# Editing a minibinder against an Enterococcus sigma-70 region 4 protein

The binder covered a largely helical surface, where hydrophobic side chains lay among charged and polar ones. That surface belongs to an RNA polymerase sigma-70 region 4 domain-containing protein from Enterococcus.

Target sequence: MDQRVEKLEKERKEIIQLIDKFNGLNQRILKLKYVEGLTLESIAEETGYSYSYIKSKHAELMRIINFTKKV

Starting binder: MIEEAIKALRKFVKTAHDEESKEFVNALYMILVAGAYQNPIDDEELIKIIKELNEIAKEFEEEEEEEEEEKKKKKKKQ

Predicted complex (target, then binder):
């Protein structure tokens, strides 16, 4: 009931606090895009990189992640 | 650091099955995989982390399939 929903939200916040400690650009792009829902354009603005660079980096990450799923 | 996040993900996956949680789990998987490759850890530890993350993702996908089949069976019997 409400107790399970509260528990899930608490666990979600705890996990977000853990990943906020990750400082790499790669993790920041993924966090902003998939946890916070930003566009790649907004991510470029926020990180101070060009849109072209962020787009290229995101594509590289997707290739790495797809390869990892097959391991 | 990354080990704590993996433990939190494993715990979260056991209770979270709604659409918002599914997106969150996928995002965490991607973030943790990227983190593992970026840390200068030896190859043995990297492989262990990757295999653990893939086990979590596989178990999560299997539980989703079982829940969908259970819902279909309930609808069919109604």
């Amino acid at each position: 009931m409400d107790q399970r929903v509260e528990k899930l939200e608490k666990e979600r916040k705890e996990i977000i606090q853990l990943i906020d400690k990750f400082n790499g650009l790669n993790q920041r792009i993924l966090k902003l895009k998939y946890v916070e829902g930003l566009t790649l354009e907004s991510i470029a603005e926020e990180t101070g990189y060009s849109y072209s660079y962020i787009k290229s980096k995101h594509a590289e990450l997707m290739r790495i992640i797809n390869f990892t799923k097959k391991v | 650091m990354i080990e704590e996040a993996i433990k939190a993900l494993r715990k979260f996956v056991k209770t979270a099955h709604d659409e918002e949680s599914k997106e969150f789990v996928n995002a965490l998987y991607m973030i943790l995989v990227a983190g593992a490759y970026q840390n200068p850890i030896d190859d043995e530890e990297l492989i262990k982390i990757i295999k653990e993350l893939n086990e979590i993702a596989k178990e999560f996908e299997e539980e989703e399939e079982e829940e969908e089949e259970e819902k279909k069976k309930k609808k069919k019997k109604q």

The 78-residue minibinder laid its first helix against target Leu8, Ile15 and Leu18. Its second ran across Ile19, Phe22, Tyr34 and Ile65, and its third reached Thr68 and Val71.

All structures and outcomes here were computed, not measured. Each round edited the best design so far, called the reference, and was compared with it.

## Round 1: L9D, E20K, A34R

Together, L9D, E20K and A34R ranked far worse and were dropped. Binder Leu9 had grazed target Ile15, Glu20 had grazed Arg12, and Ala34 lay near Gln27 and Leu30. The variant had no reliable pose. Burying charge or crowding the interface could explain this, but no single edit could be blamed.

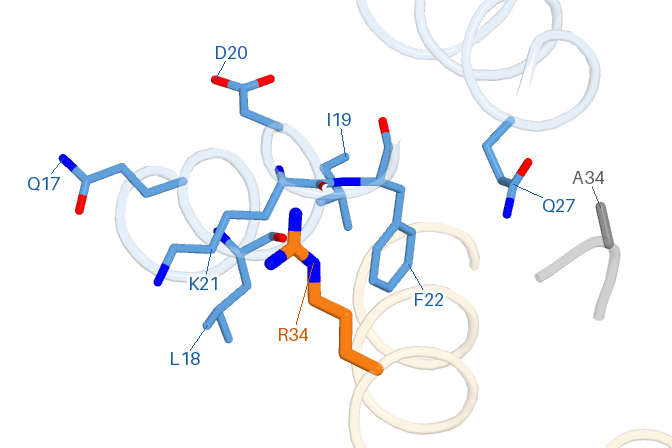
A34R laid onto the earlier pose near target Ile19, Phe22 and Gln27, with the old side chain gray, the new one orange and target residues blue. Dashes in these pictures mark polar contacts in a single prediction; a bond that most other predictions lack is treated as absent in the text.

## Round 2: I31Q, A34G, Y37N

I31Q, A34G and Y37N were predicted to destabilize the complex severely and were discarded. Binder Ile31 had nestled among target Ile19, Phe22, Gln27, Leu30 and Lys31, while Tyr37 touched Ile64 and hydrogen-bonded to Thr68. No trustworthy pose emerged, perhaps because hydrophobic surface was lost and glycine, replacing Ala34, loosened the second helix.

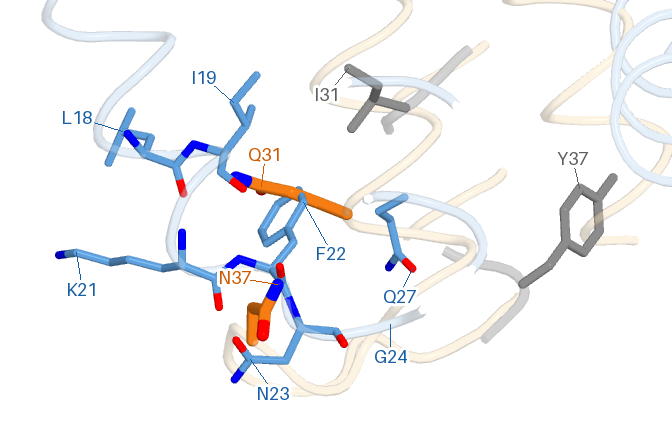
I31Q and Y37N laid onto the earlier pose, with target Ile19, Phe22 and Gln27.

## Round 3: G35Q

G35Q raised predicted affinity and became the reference. In the binder's second helix, Gly35 had only brushed target Gln27, whereas glutamine rested against Phe22. Hydrogen bonds also appeared from binder Ile31's backbone to Gln27 and from binder Gln38 to target Asn23's backbone. Glutamine may have both filled a gap and steadied the helix.

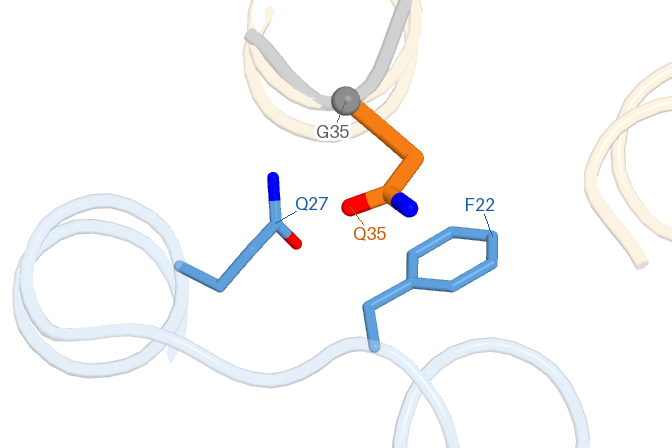
G35Q with target Phe22 and Gln27.

## Round 4: L28I

L28I left the ranking about the same and was not kept. Binder Leu28 had touched target Ile15 and Ile19, while isoleucine reached only Ile15, suggesting that the Ile19 contact was dispensable here.

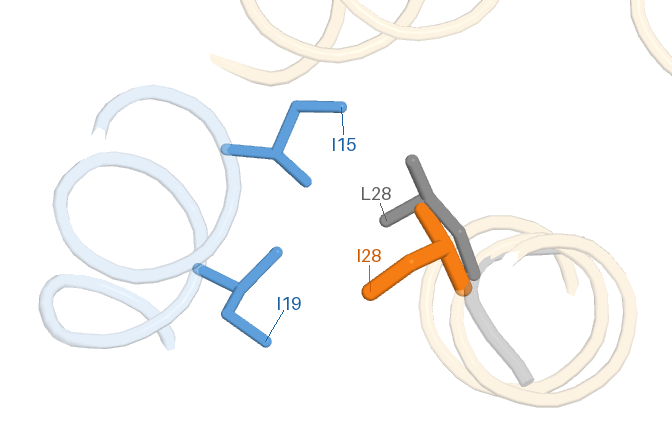
L28I with target Ile15 and Ile19.

## Round 5: A16L, I31F

With A16L and I31F, predicted affinity was far lower, so the reference stood. Binder Ala16, in a loop, had skimmed target Leu8, while Ile31 occupied the patch around Ile19 and Leu30. The variant could not be placed reliably. Phenylalanine may have been too bulky, though Leu16 could also have been responsible.

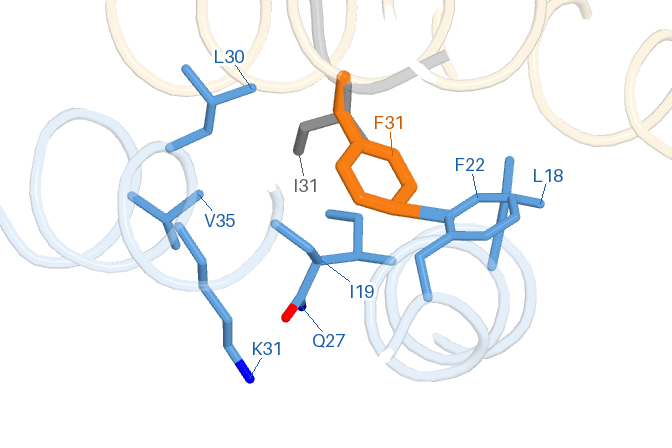
I31F with target Ile19, Phe22, Leu30 and Lys31.

## Round 6: K11R, F12Y, I50V

K11R, F12Y and I50V made no clear difference to the ranking and were set aside. Binder Arg11 lost lysine's faint contact with target Glu11. Tyr12 kept phenylalanine's contacts with target Leu8, Glu11 and Ile15 and added a hydrogen bond to Arg12, while Val50 still met Thr68 and Val71. The extra bond brought no evident net gain.

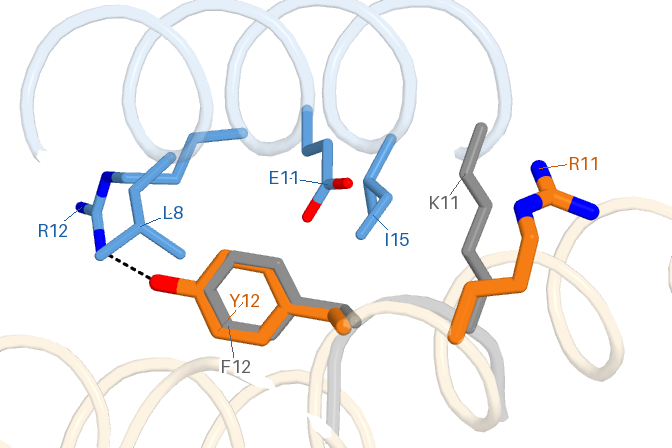
F12Y and K11R with target Leu8, Glu11, Arg12 and Ile15.

## Round 7: H17K

Predicted affinity was essentially unchanged by H17K, which was not retained. Neither histidine nor lysine at this binder loop position made lasting contact with the target.

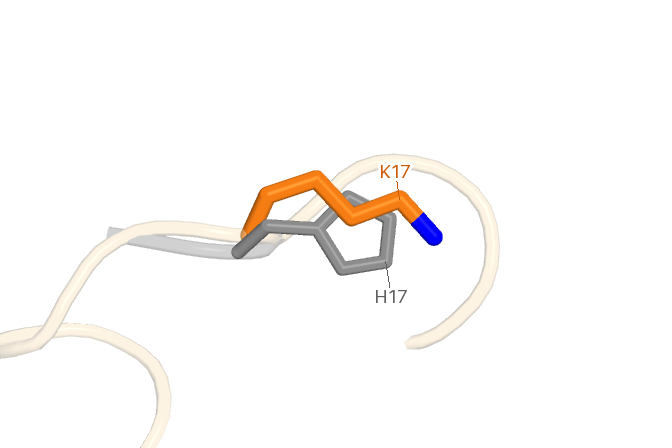
H17K, with no target residue close enough to be drawn.

## Round 8: I31T

I31T was expected to hurt binding and was dropped. Binder Thr31 touched only target Gln27, giving up isoleucine's contacts with Ile19, Phe22, Leu30 and Lys31. Threonine is similarly branched but smaller and more polar, so it probably filled this greasy patch poorly. Made alone, this edit gave the clearest evidence that Ile31 mattered.

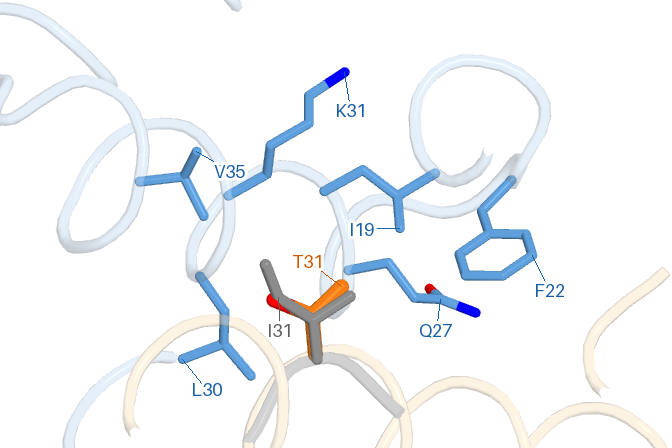
I31T with target Ile19, Phe22, Gln27, Leu30 and Lys31.

## Round 9: T15S, H17K, S21E

The combination of T15S, H17K and S21E was predicted to stabilize the complex and became the reference. Binder Ser15 kept threonine's backbone hydrogen bond to target Arg4 and added contact with Leu8, while Lys17 now leaned on Arg4. Where Ser21 had only skimmed Leu8, Glu21 lay against it and formed a salt bridge with Arg4.

Further salt bridges joined binder Asp18 to target Arg4 and binder Lys11 to target Glu11. Charge pairing plausibly drove the gain, but the edits' shares could not be separated.

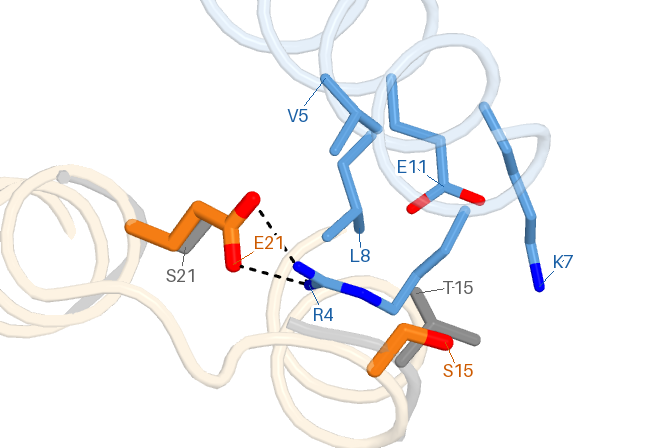
T15S and S21E with target Arg4, Lys7, Leu8 and Glu11.

## Round 10: F12Y, E55S

F12Y with E55S ranked better, and both were carried forward. Binder Tyr12 kept phenylalanine's contacts with target Leu8 and Ile15 but lost Arg12. Position 55, in the third helix, had no stable contact before or after. The contacts did not explain the gain, and F12Y had also been part of the neutral round 6.

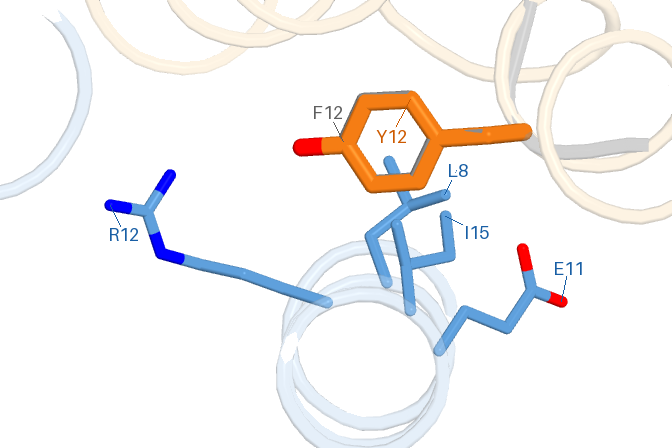
F12Y with target Leu8, Glu11, Arg12 and Ile15.

## Round 11: Q38H

Q38H lowered predicted affinity and was discarded. Binder Gln38 had hydrogen-bonded to the backbone of target Asn23, whereas histidine bonded to Asn26. Binder Ile31 also lost its backbone bond to target Gln27, although Gln35 gained a bond there. Glutamine's reach and flexibility may have suited this polar edge better.

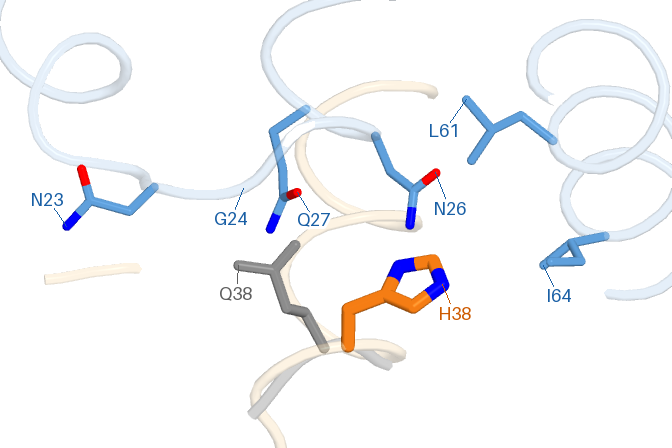
Q38H with target Asn23, Asn26 and Gln27.

## Round 12: Y29R

Y29R was expected to hurt binding greatly, and the reference stayed. Binder Tyr29 had lain against target Ile65 and Lys69. Arginine lost Ile65 and put its positive charge beside Lys69, probably causing repulsion. Binder Tyr37 also lost its hydrogen bond to target Thr68.

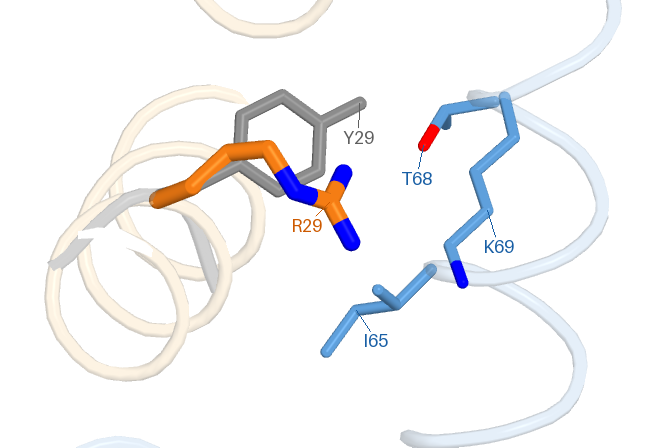
Y29R with target Ile65, Thr68 and Lys69.

## Round 13: F24W, L28V, Q38S

F24W, L28V and Q38S together ranked worse and were not kept. Binder Trp24 retained phenylalanine's contacts with target Arg12, Ile15 and Ile16, and Val28 still touched Ile15. Ser38 bonded to target Gln27 instead of Asn23, while binder Lys11's salt bridge and Ile31's backbone bond disappeared. This echoed round 11, without isolating position 38 as the cause.

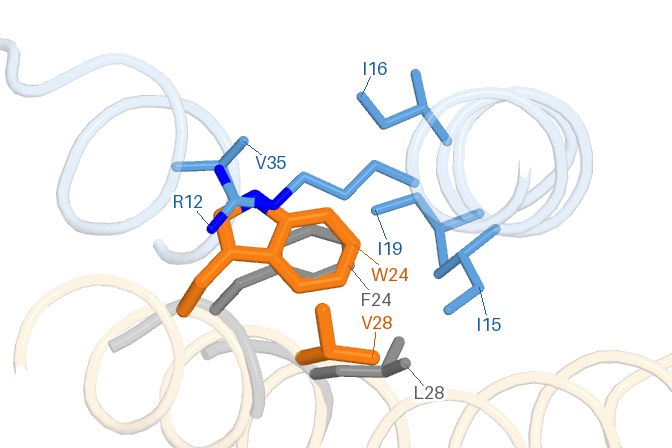
F24W and L28V with target Arg12, Ile15, Ile16 and Ile19.

## Round 14: I50M

I50M was predicted to destabilize the complex and was dropped. In the binder's third helix, Ile50 had touched target Thr68 and Val71, but methionine kept only Thr68. Binder Tyr37's hydrogen bond to Thr68 vanished too, suggesting that the longer, unbranched side chain disturbed this corner.

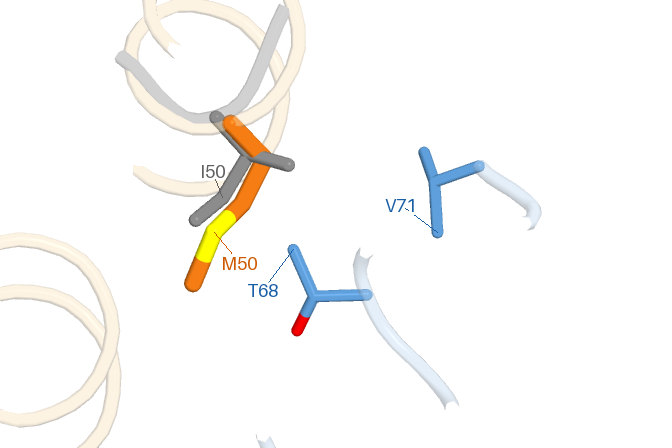
I50M with target Thr68 and Val71.

## Round 15: I50V

I50V ranked about level with the reference, so isoleucine stayed. Binder Val50 preserved contact with both target Thr68 and Val71. A compact, branched side chain seemed sufficient here.

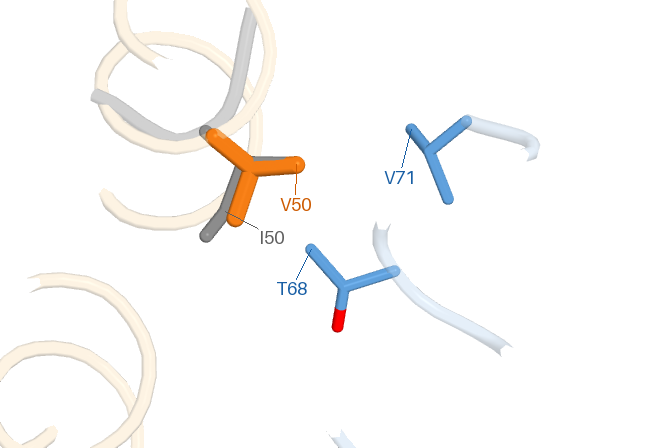
I50V with target Thr68 and Val71.

## Round 16: N39E

N39E was expected to help binding and became the reference. Neither asparagine nor glutamate in this binder loop touched the target consistently, and binder Tyr37 stopped pressing on target Thr68 while keeping its hydrogen bond. These contacts left the gain unexplained.

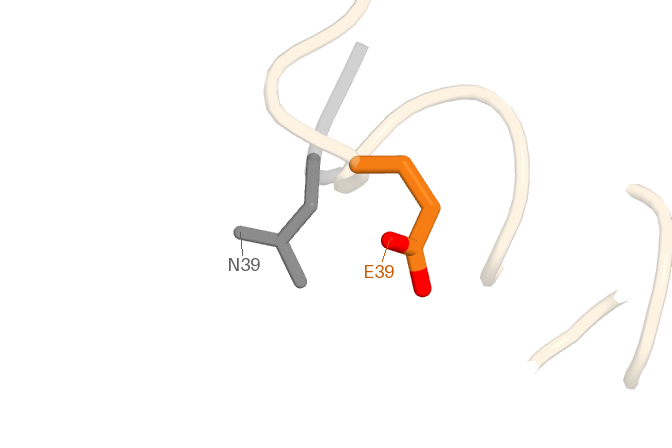
N39E, with no target residue close enough to be drawn.

## The final design

The best design carried F12Y, T15S, H17K, S21E, G35Q, N39E and E55S. It ranked far better than the start, with a confidently predicted interface.

Final binder: MIEEAIKALRKYVKSAKDEEEKEFVNALYMILVAQAYQEPIDDEELIKIIKELNSIAKEFEEEEEEEEEEKKKKKKKQ

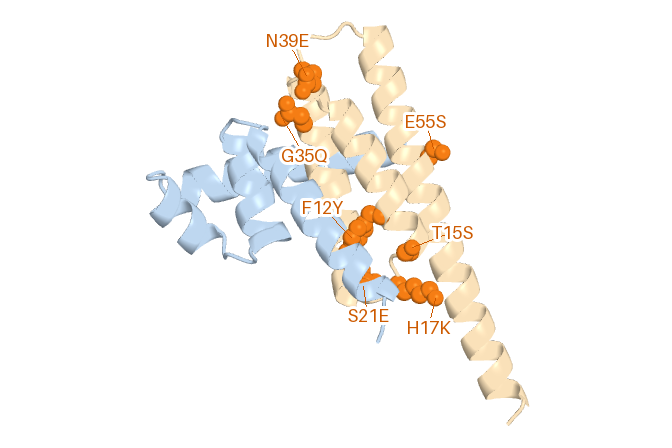
The final complex, with the target pale blue, the binder pale orange and side chains that differ from the start as orange spheres.

## What this target wants

The predictions favored a hydrophobic center on the binder's second helix, with Ile31 against target Ile19, Phe22 and Leu30, and Gln35 against Phe22. Binder aromatics at 12 and 24 covered target Ile15, while Met30, never edited, met Tyr34 and Met62.

At one end, the favored designs placed acidic binder residues 18 and 21 beside target Arg4, and Lys11 beside target Glu11. Elsewhere they kept binder Gln38 bonded to target Asn23, Tyr29 against Lys69 and Tyr37 bonded to Thr68. Position 50 accepted isoleucine or valine, and position 28 leucine or isoleucine.

The predictions disfavored a small polar residue at binder position 31, positive charge at 29, histidine at 38 and methionine at 50. Bulk at 31 and replacements for Ala34 also warrant caution, though these were tried only alongside other edits.